A binder for this site on a GIY-YIG domain-containing protein had to cover oily side chains interspersed with charged ones, mostly arginine and lysine. Burying the oily groups is favorable, but burying a charge without a polar partner is costly. The binder was a nanobody, numbered here sequentially along its chain. Every structure and every effect on binding described below was predicted by computation, and none was measured.

Target sequence: MVKRYFPYKSDKAGKKFYIINNEDKKIYFGATGYEHFTEGHLDERRKLAYFSRHRNDKINDPNSSGFWSFRYLWLYPSYDQAYKKIIPILKLYHLV

Starting nanobody: EVQLVESGGGLVQAGGSLRLSCAASGFTSNILVMYWYRQAPGKEREWVAAIFSSGSTDYADSVKGRFTISRDNSKNTVYLQMNSLKPEDTAVYYCNVLRFGSLGLLEDYWGQGTQVTVSS

Predicted complex (target, then binder):
């Protein structure tokens, strides 16, 4: 059973995760070979540099790779905490 | 309404110093990161410095060692201390704040900018 707007481990080289949107399209995010904040390293300097490069309007759009990379990989200290914070936004947009 | 007001810009000789201020009003809380950006005539706006809510800082390579970002939470103000100024630092300097809004959506606020001119 495949859930929409749920992060699955990627089947594509170079990306760590994907979600499936309401058009059944895979949206990939998280470059491999990159150490992300959520992976337990908690590197504030890397988090800050990422935020400096990606502070745009698309970070609020659940259909963008930026939304998921920002929130699932960089904003919170664990995957479980990240997804708990994402769920209310998905409900706001009636996506879940 | 949230407003950001920059001040402290001006004309200064190369090698001199300026201290920019960004006063925030209408903020309640939930600031994630505060930035300084700059834009020279005919160029794209570029990131200069950032300070995270935790106090962690980072700088563009072109300003490392010369510029220091800081904040005063009691005055709701962020500062940019600019030392050893060069003509290539001439630009309009902008304050930018990224904060959490409702349900964890992110809100992005910009000031109007303050001019810094460094003469040779």
């Amino acid at each position: 059973m495949v859930k929409r707007y749920f992060p699955y481990k990627s089947d594509k080289a170079g990306k760590k995760f994907y979600i499936i949107n309401n058009e059944d399209k895979k949206i990939y995010f998280g470059a491999t070979g990159y150490e992300h904040f959520t992976e337990g390293h908690l590197d504030e300097r890397r988090k800050l540099a990422y935020f400096s490069r990606h502070r745009n309007d698309k970070i609020n759009d659940p259909n963008s790779s930026g939304f998921w990379s920002f929130r699932y990989l960089w904003l919170y200290p664990s995957y479980d905490q990240a997804y708990k914070k994402i769920i209310p936004i998905l409900k706001l947009y009636h996506l879940v | 309404e949230v407003q950001l007001v920059e001040s402290g810009g001006g004309l200064v000789q190369a090698g001199g110093s300026l201290r920019l201020s960004c006063a925030a009003s209408g903020f309640t809380s939930n600031i994630l990161v505060m930035y300084w950006y700059r834009q020279a005539p005919g160029k794209e706006r570029e990131w200069v410095a950032a300070i995270f809510s935790s106090g962690s800082t980072d700088y563009a390579d072109s300003v490392k060692g010369r510029f220091t970002i800081s904040r005063d939470n009691s005055k709701n103000t962020v500062y940019l201390q600019m030392n050893s100024l060069k003509p290539e630092d001439t630009a309009v300097y902008y304050c930018n704040v990224l904060r959490f809004g409702s349900l964890g959506l992110l809100e992005d606020y910009w000031g109007q900018g303050t001019q810094v001119t460094v003469s040779s």

In the starting model, the nanobody's CDR1 and CDR2 lay along the target helix carrying E44, K47, L48, F51 and S52. CDR3 reached the target's I59, F70, L75, I89 and L92, and its backbone hydrogen-bonded to N60 and R71. The target's loop residue R55 met the nanobody's Y35, Y37 and D108. Each variant carried a pair of swaps in the nanobody and was compared with the working design, the best one found up to that point.

S56G+L106Y ranked far worse than the starting design. In CDR3, L106 had rested against the target's I59 and F70 with its backbone bonded to N60, while S56 in CDR2 only grazed the target. The variant could not be placed reliably, so its contacts were unknown. A tyrosine may have been too bulky, or a glycine may have loosened CDR2.

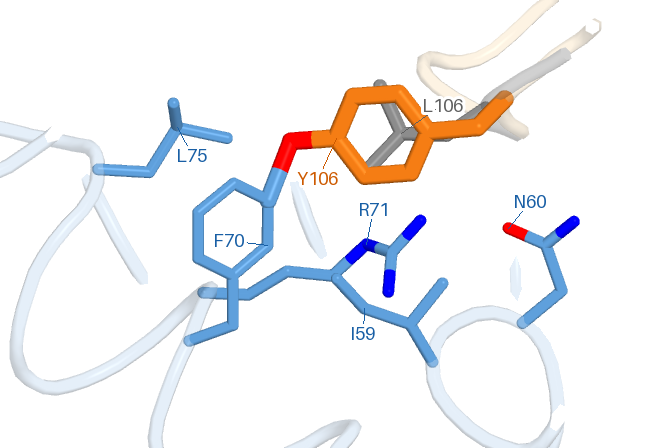
L106Y near target I59, N60, F70, R71 and L75, with the old side chain in gray, the new one in orange and target residues in blue. Here and below, any dashes link polar atoms that lie close in one sampled model; some don't hold up in repeat predictions, and the text doesn't count them.

Y35G+L98E was also predicted to be strongly deleterious, and it gave no trustworthy model of the complex. Y35 in CDR1 had hydrogen-bonded to the backbone of target F51 and leaned on S52 and R55. L98 in CDR3 had brushed target R55, I59 and F70. Losing the ring and bringing a charge into partly oily surroundings were both plausible costs.

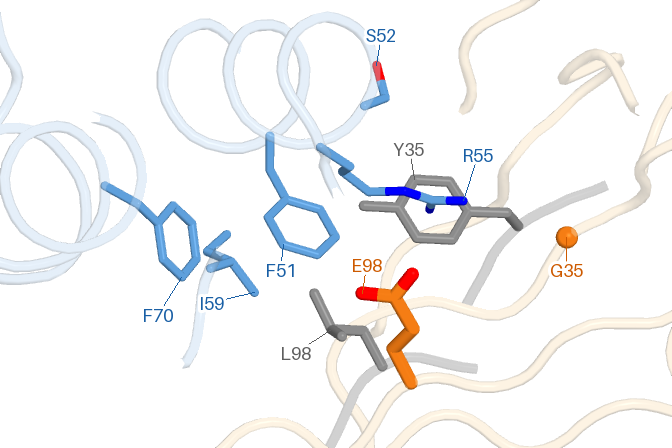
L98E and Y35G beside target F51, S52, R55, I59 and F70.

With L103F+L106D, predicted binding was much weaker. These CDR3 leucines had covered the target's L92 and its I59 and F70, respectively. No dependable pose emerged, but an aspartate at 106 would be a poor chemical match for such hydrophobic neighbors. The phenylalanine's share could not be separated out.

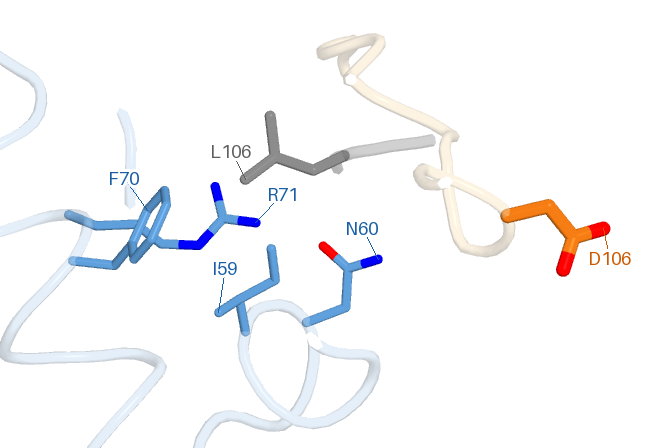
L106D, with the variant laid onto the earlier design's pose, near target I59, N60, F70 and R71.

S56V+L98I ranked better and became the working design. Both positions had been marginal contacts. Now V56 settled against the target's E44 and R45, I98 against F51 and R55, and the backbone of nanobody T57 gained a hydrogen bond to target R45. Glutamate and arginine have nonpolar stems, and these branched side chains probably made use of them, though neither swap could be credited alone.

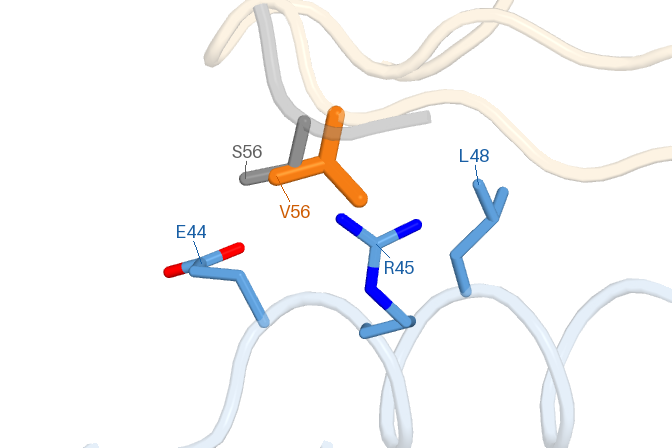
S56V alongside target E44, R45 and L48.

Y35G+D108N was expected to hurt. Glycine gave up the tyrosine's contacts with target F51, S52 and R55, including its hydrogen bond, which in the working design went to S52. In CDR3, neutral asparagine could not keep D108's salt bridge to R55. The nanobody's V56 also slipped off target R45, and a new bond from framework Y37 to the backbone of target S52 evidently did not make up the difference.

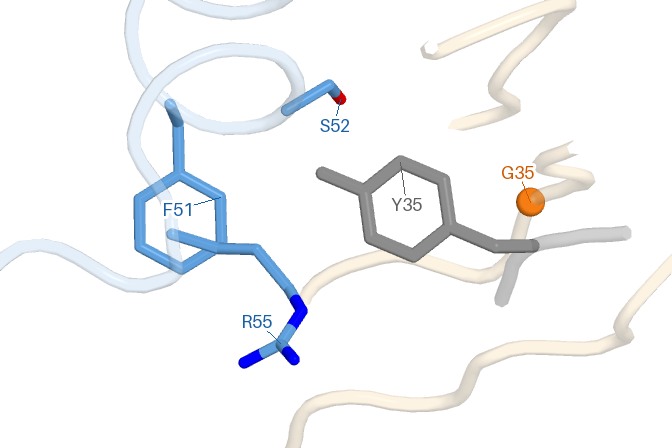
Y35G facing target F51, S52 and R55.

Predicted binding grew stronger with L32F+L106I, and both swaps were carried forward. In CDR1, L32 had touched only target F51, whereas phenylalanine also reached K47, F70 and L75. I106 kept the contacts with target I59 and F70 and the backbone bond to N60, but no longer reached F51. The broad ring bridging several hydrophobic groups was the likelier source of the gain, although it was not tested separately.

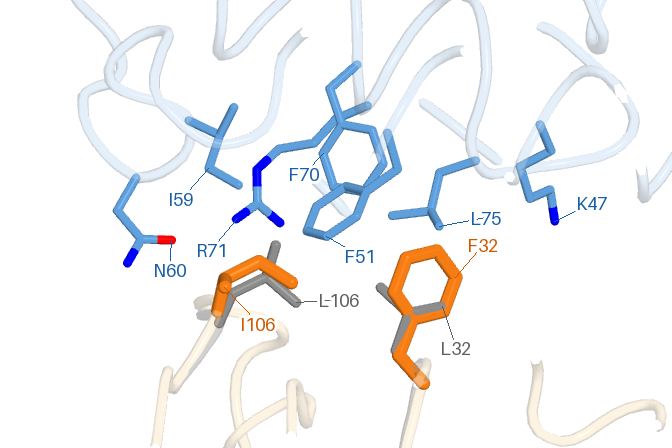
L106I and L32F among target K47, F51, I59, N60, F70, R71 and L75.

L105Y+D108G ranked worse. The tyrosine in CDR3 retained the leucine's contacts with target N60 and I89, extended to L92 and Y93, and hydrogen-bonded to Y93. Glycine at 108, however, lost the salt bridge and all persistent contact with the target. That loss may have outweighed the additions, or the ring may have fitted less comfortably than its contacts suggested.

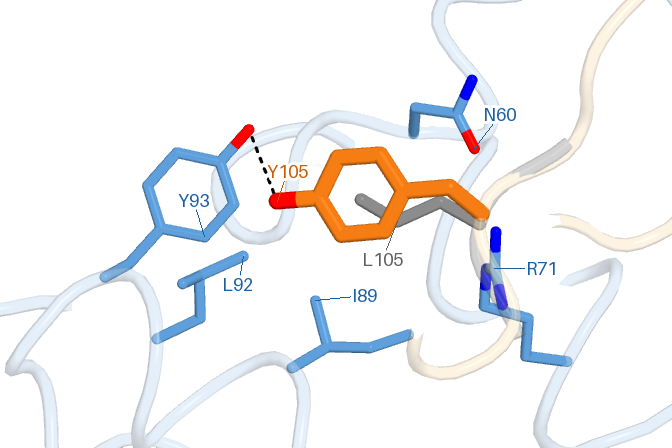
L105Y near target N60, R71, I89, L92 and Y93.

L103S+D108K was predicted to be deleterious. Serine only skimmed target L92, which the leucine had covered, although nanobody L105 now reached it. Lysine bonded to the backbone of target R55 but put a positive charge beside that arginine, and nanobody I98 lost touch with it. Repulsion in place of a salt bridge was a reasonable explanation.

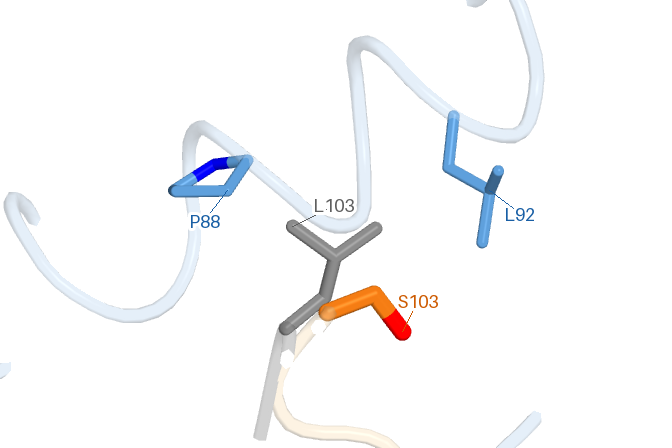
L103S next to target P88 and L92.

T57R+I98V was predicted to be neutral and was not kept. Position 57 in CDR2 bonded to target R45 through its backbone, which arginine did just as threonine had. The shorter valine stayed on target F51 but let go of R55, suggesting that this part of the isoleucine's contact was dispensable.

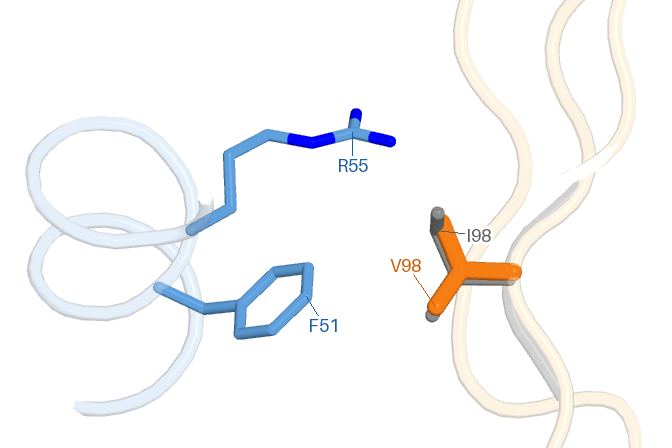
I98V beside target F51 and R55.

For D58T+L105I, predicted binding was weaker. Threonine in CDR2 lay against target L48 as the aspartate had, and isoleucine added target L92 to the existing contacts with N60 and I89. The contacts did not explain the decline.

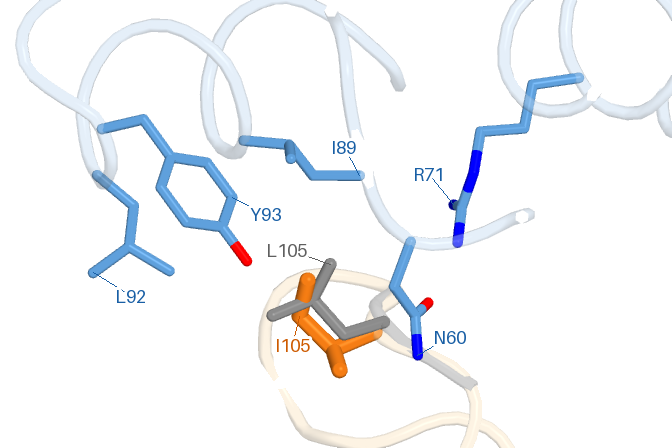
L105I with target N60, R71, I89, L92 and Y93.

F32L+I106W ranked far worse. Returning to leucine at 32 left only the contact with target F51, surrendering K47, F70 and L75. Tryptophan preserved the interactions with target I59, N60 and F70 and reached R55 as well. Leucine at 32 had been workable earlier, so the size of the drop hinted that the large indole also crowded its site.

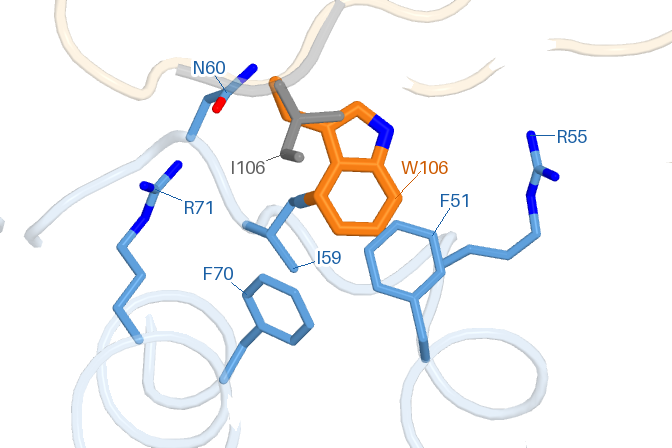
I106W amid target F51, R55, I59, N60, F70 and R71.

Y35Q+F100L was expected to hurt badly. Glutamine made only glancing contact with target F51, S52 and R55 and lost the hydrogen bond to S52, while nanobody I98 came away from R55. In CDR3, leucine at 100 still met target L75. The visible damage centered on position 35, where a flexible polar chain apparently could not stand in for a ring.

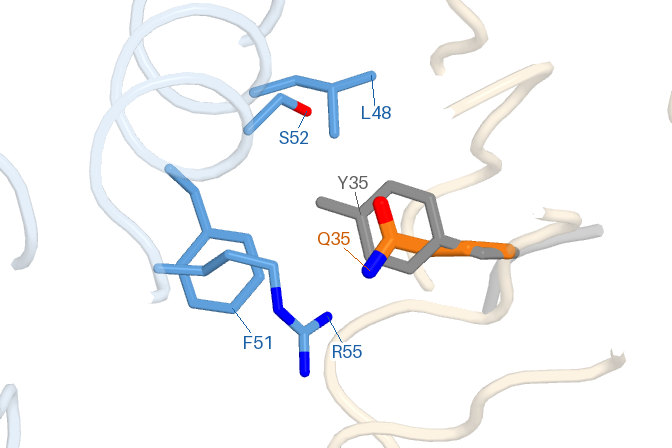
Y35Q opposite target L48, F51, S52 and R55.

F52A+L105G ranked worse. F52 in CDR2 had spanned the target's E44, K47 and L48, and alanine reached only L48, although nanobody S54 picked up E44. Glycine at 105 abandoned target I89 and scarcely met N60. Both swaps removed hydrophobic surface, and either could have been responsible.

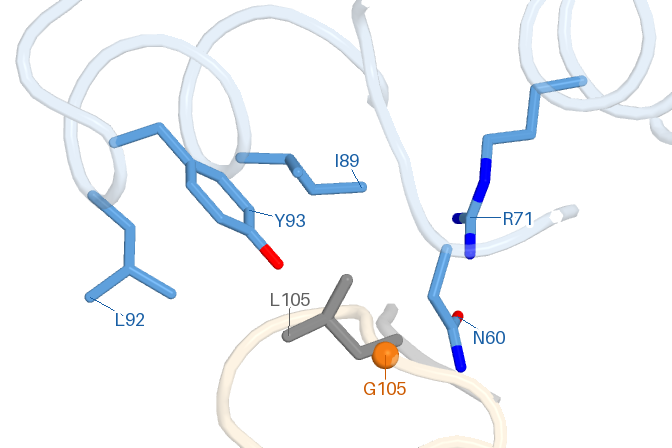
L105G near target N60, R71, I89, L92 and Y93.

F52L+L103D was predicted to be beneficial, and it became the new working design. Leucine at 52 held on to target E44 and L48 while releasing K47, so the aromatic ring appeared unnecessary. Aspartate at 103 remained against target L92, which nanobody L105 now also touched. An acid might suit this generally basic target, but no new salt bridge appeared, and the contacts explained the gain only in part.

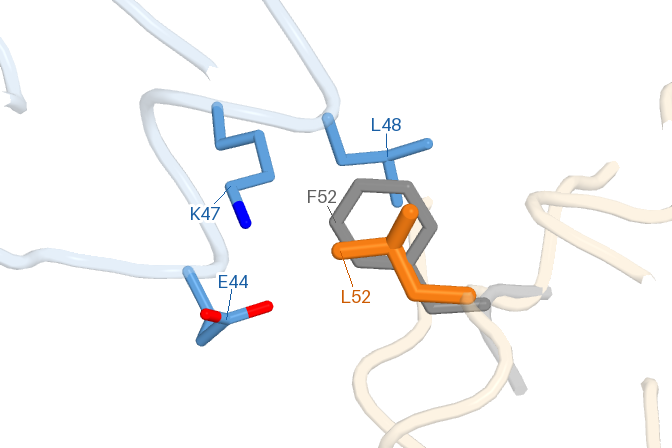
F52L against target E44, K47 and L48.

Predicted binding was far weaker with I98L+D108S. Leucine kept target R55 but lost F51, and serine replaced the salt bridge to R55 with a hydrogen bond. CDR1 was affected too, as F32 left target K47 and L75 and V33 left F51. Nanobody L52 and I106 found new contacts, with target F51 and R71 respectively, so the interface seemed to have shifted as a whole.

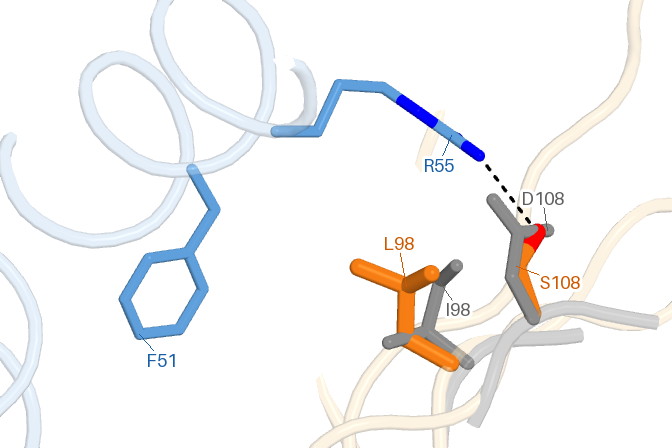
I98L and D108S beside target F51 and R55.

N96S+D108S ranked far worse. Both serines in CDR3 hydrogen-bonded to target R55, as N96 had done, but the salt bridge was gone. Shortening both of these partners at once may have left the arginine poorly accommodated, although the contacts changed little for so large a drop.

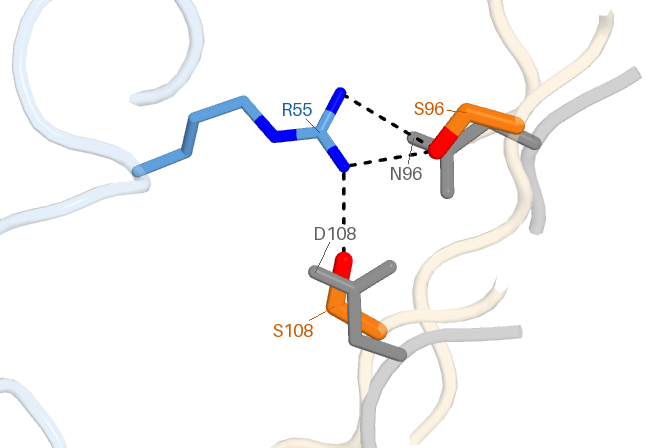
N96S and D108S around target R55.

F32M+Y35F was predicted to be strongly deleterious. Methionine kept target F51 and F70 but missed K47 and L75. Without its hydroxyl, the ring at 35 could not hydrogen-bond, and it touched only target S52. Nanobody V33 and I98 also lost F51, and I98 lost R55. The hydroxyl may have helped seat this whole region, but its removal was confounded with the swap at 32.

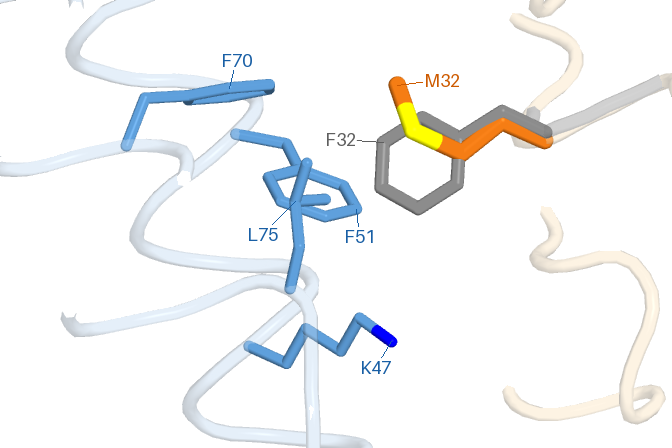
F32M among target K47, F51, F70 and L75.

G101L+D108S left predicted binding about the same and was not adopted. Position 101 in CDR3 made no lasting target contact with either residue, and serine at 108 again hydrogen-bonded to target R55. Unless the leucine compensated indirectly, the salt bridge could therefore be traded for a hydrogen bond at little cost. That pointed to I98L and N96S, alone or in combination with D108S, as the causes of those earlier large losses.

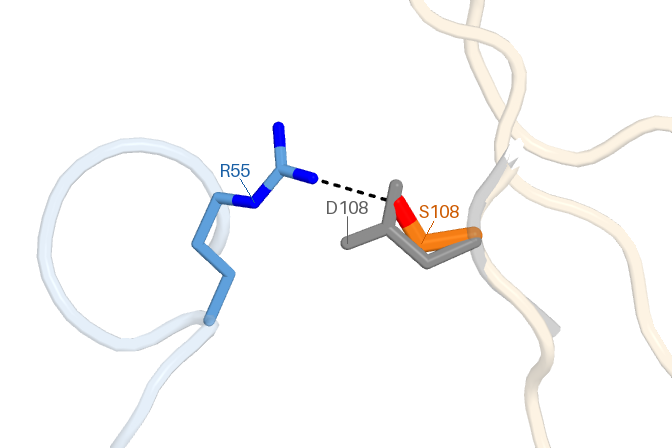
D108S next to target R55.

The best design overall carried L32F+F52L+S56V+L98I+L103D+L106I. It ranked far better than the starting nanobody, and its interface was predicted with confidence.

Final nanobody: EVQLVESGGGLVQAGGSLRLSCAASGFTSNIFVMYWYRQAPGKEREWVAAILSSGVTDYADSVKGRFTISRDNSKNTVYLQMNSLKPEDTAVYYCNVIRFGSDGLIEDYWGQGTQVTVSS

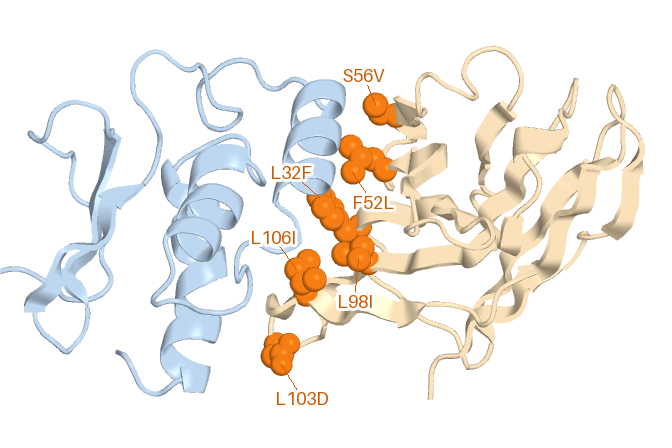
The final complex, with the target in pale blue, the nanobody in pale orange and side chains that differ from the start as orange spheres.

Because the swaps came in pairs, the preferences for single positions remained inferences. The predictions favored a binder that surrounded the target's F51 with hydrophobic groups: phenylalanine at 32, which also reached K47, F70 and L75, and a branched residue at 98, isoleucine or perhaps valine. They favored tyrosine at 35, with its ring against the helix and its hydroxyl bonded to target S52. Every variant that replaced it ranked worse.

Target R55 was best served by polar partners, namely the nanobody's Y37, N96 and D108. Serine at 108 was tolerated in one setting, whereas variants with lysine, glycine or asparagine there ranked worse. Elsewhere the predictions favored moderately sized aliphatic side chains: leucine at 52 over target L48, valine at 56 along E44 and R45, leucine at 105 against I89 and L92, and isoleucine at 106 against I59 and F70. Backbone hydrogen bonds to target R45, N60 and R71 completed the interface, and position 103 accepted an acid. The changes to avoid were an aromatic or acidic residue at 106, a positive charge at 108 beside target R55, and trimming the side chains that covered the target's hydrophobic patches down to glycine or alanine.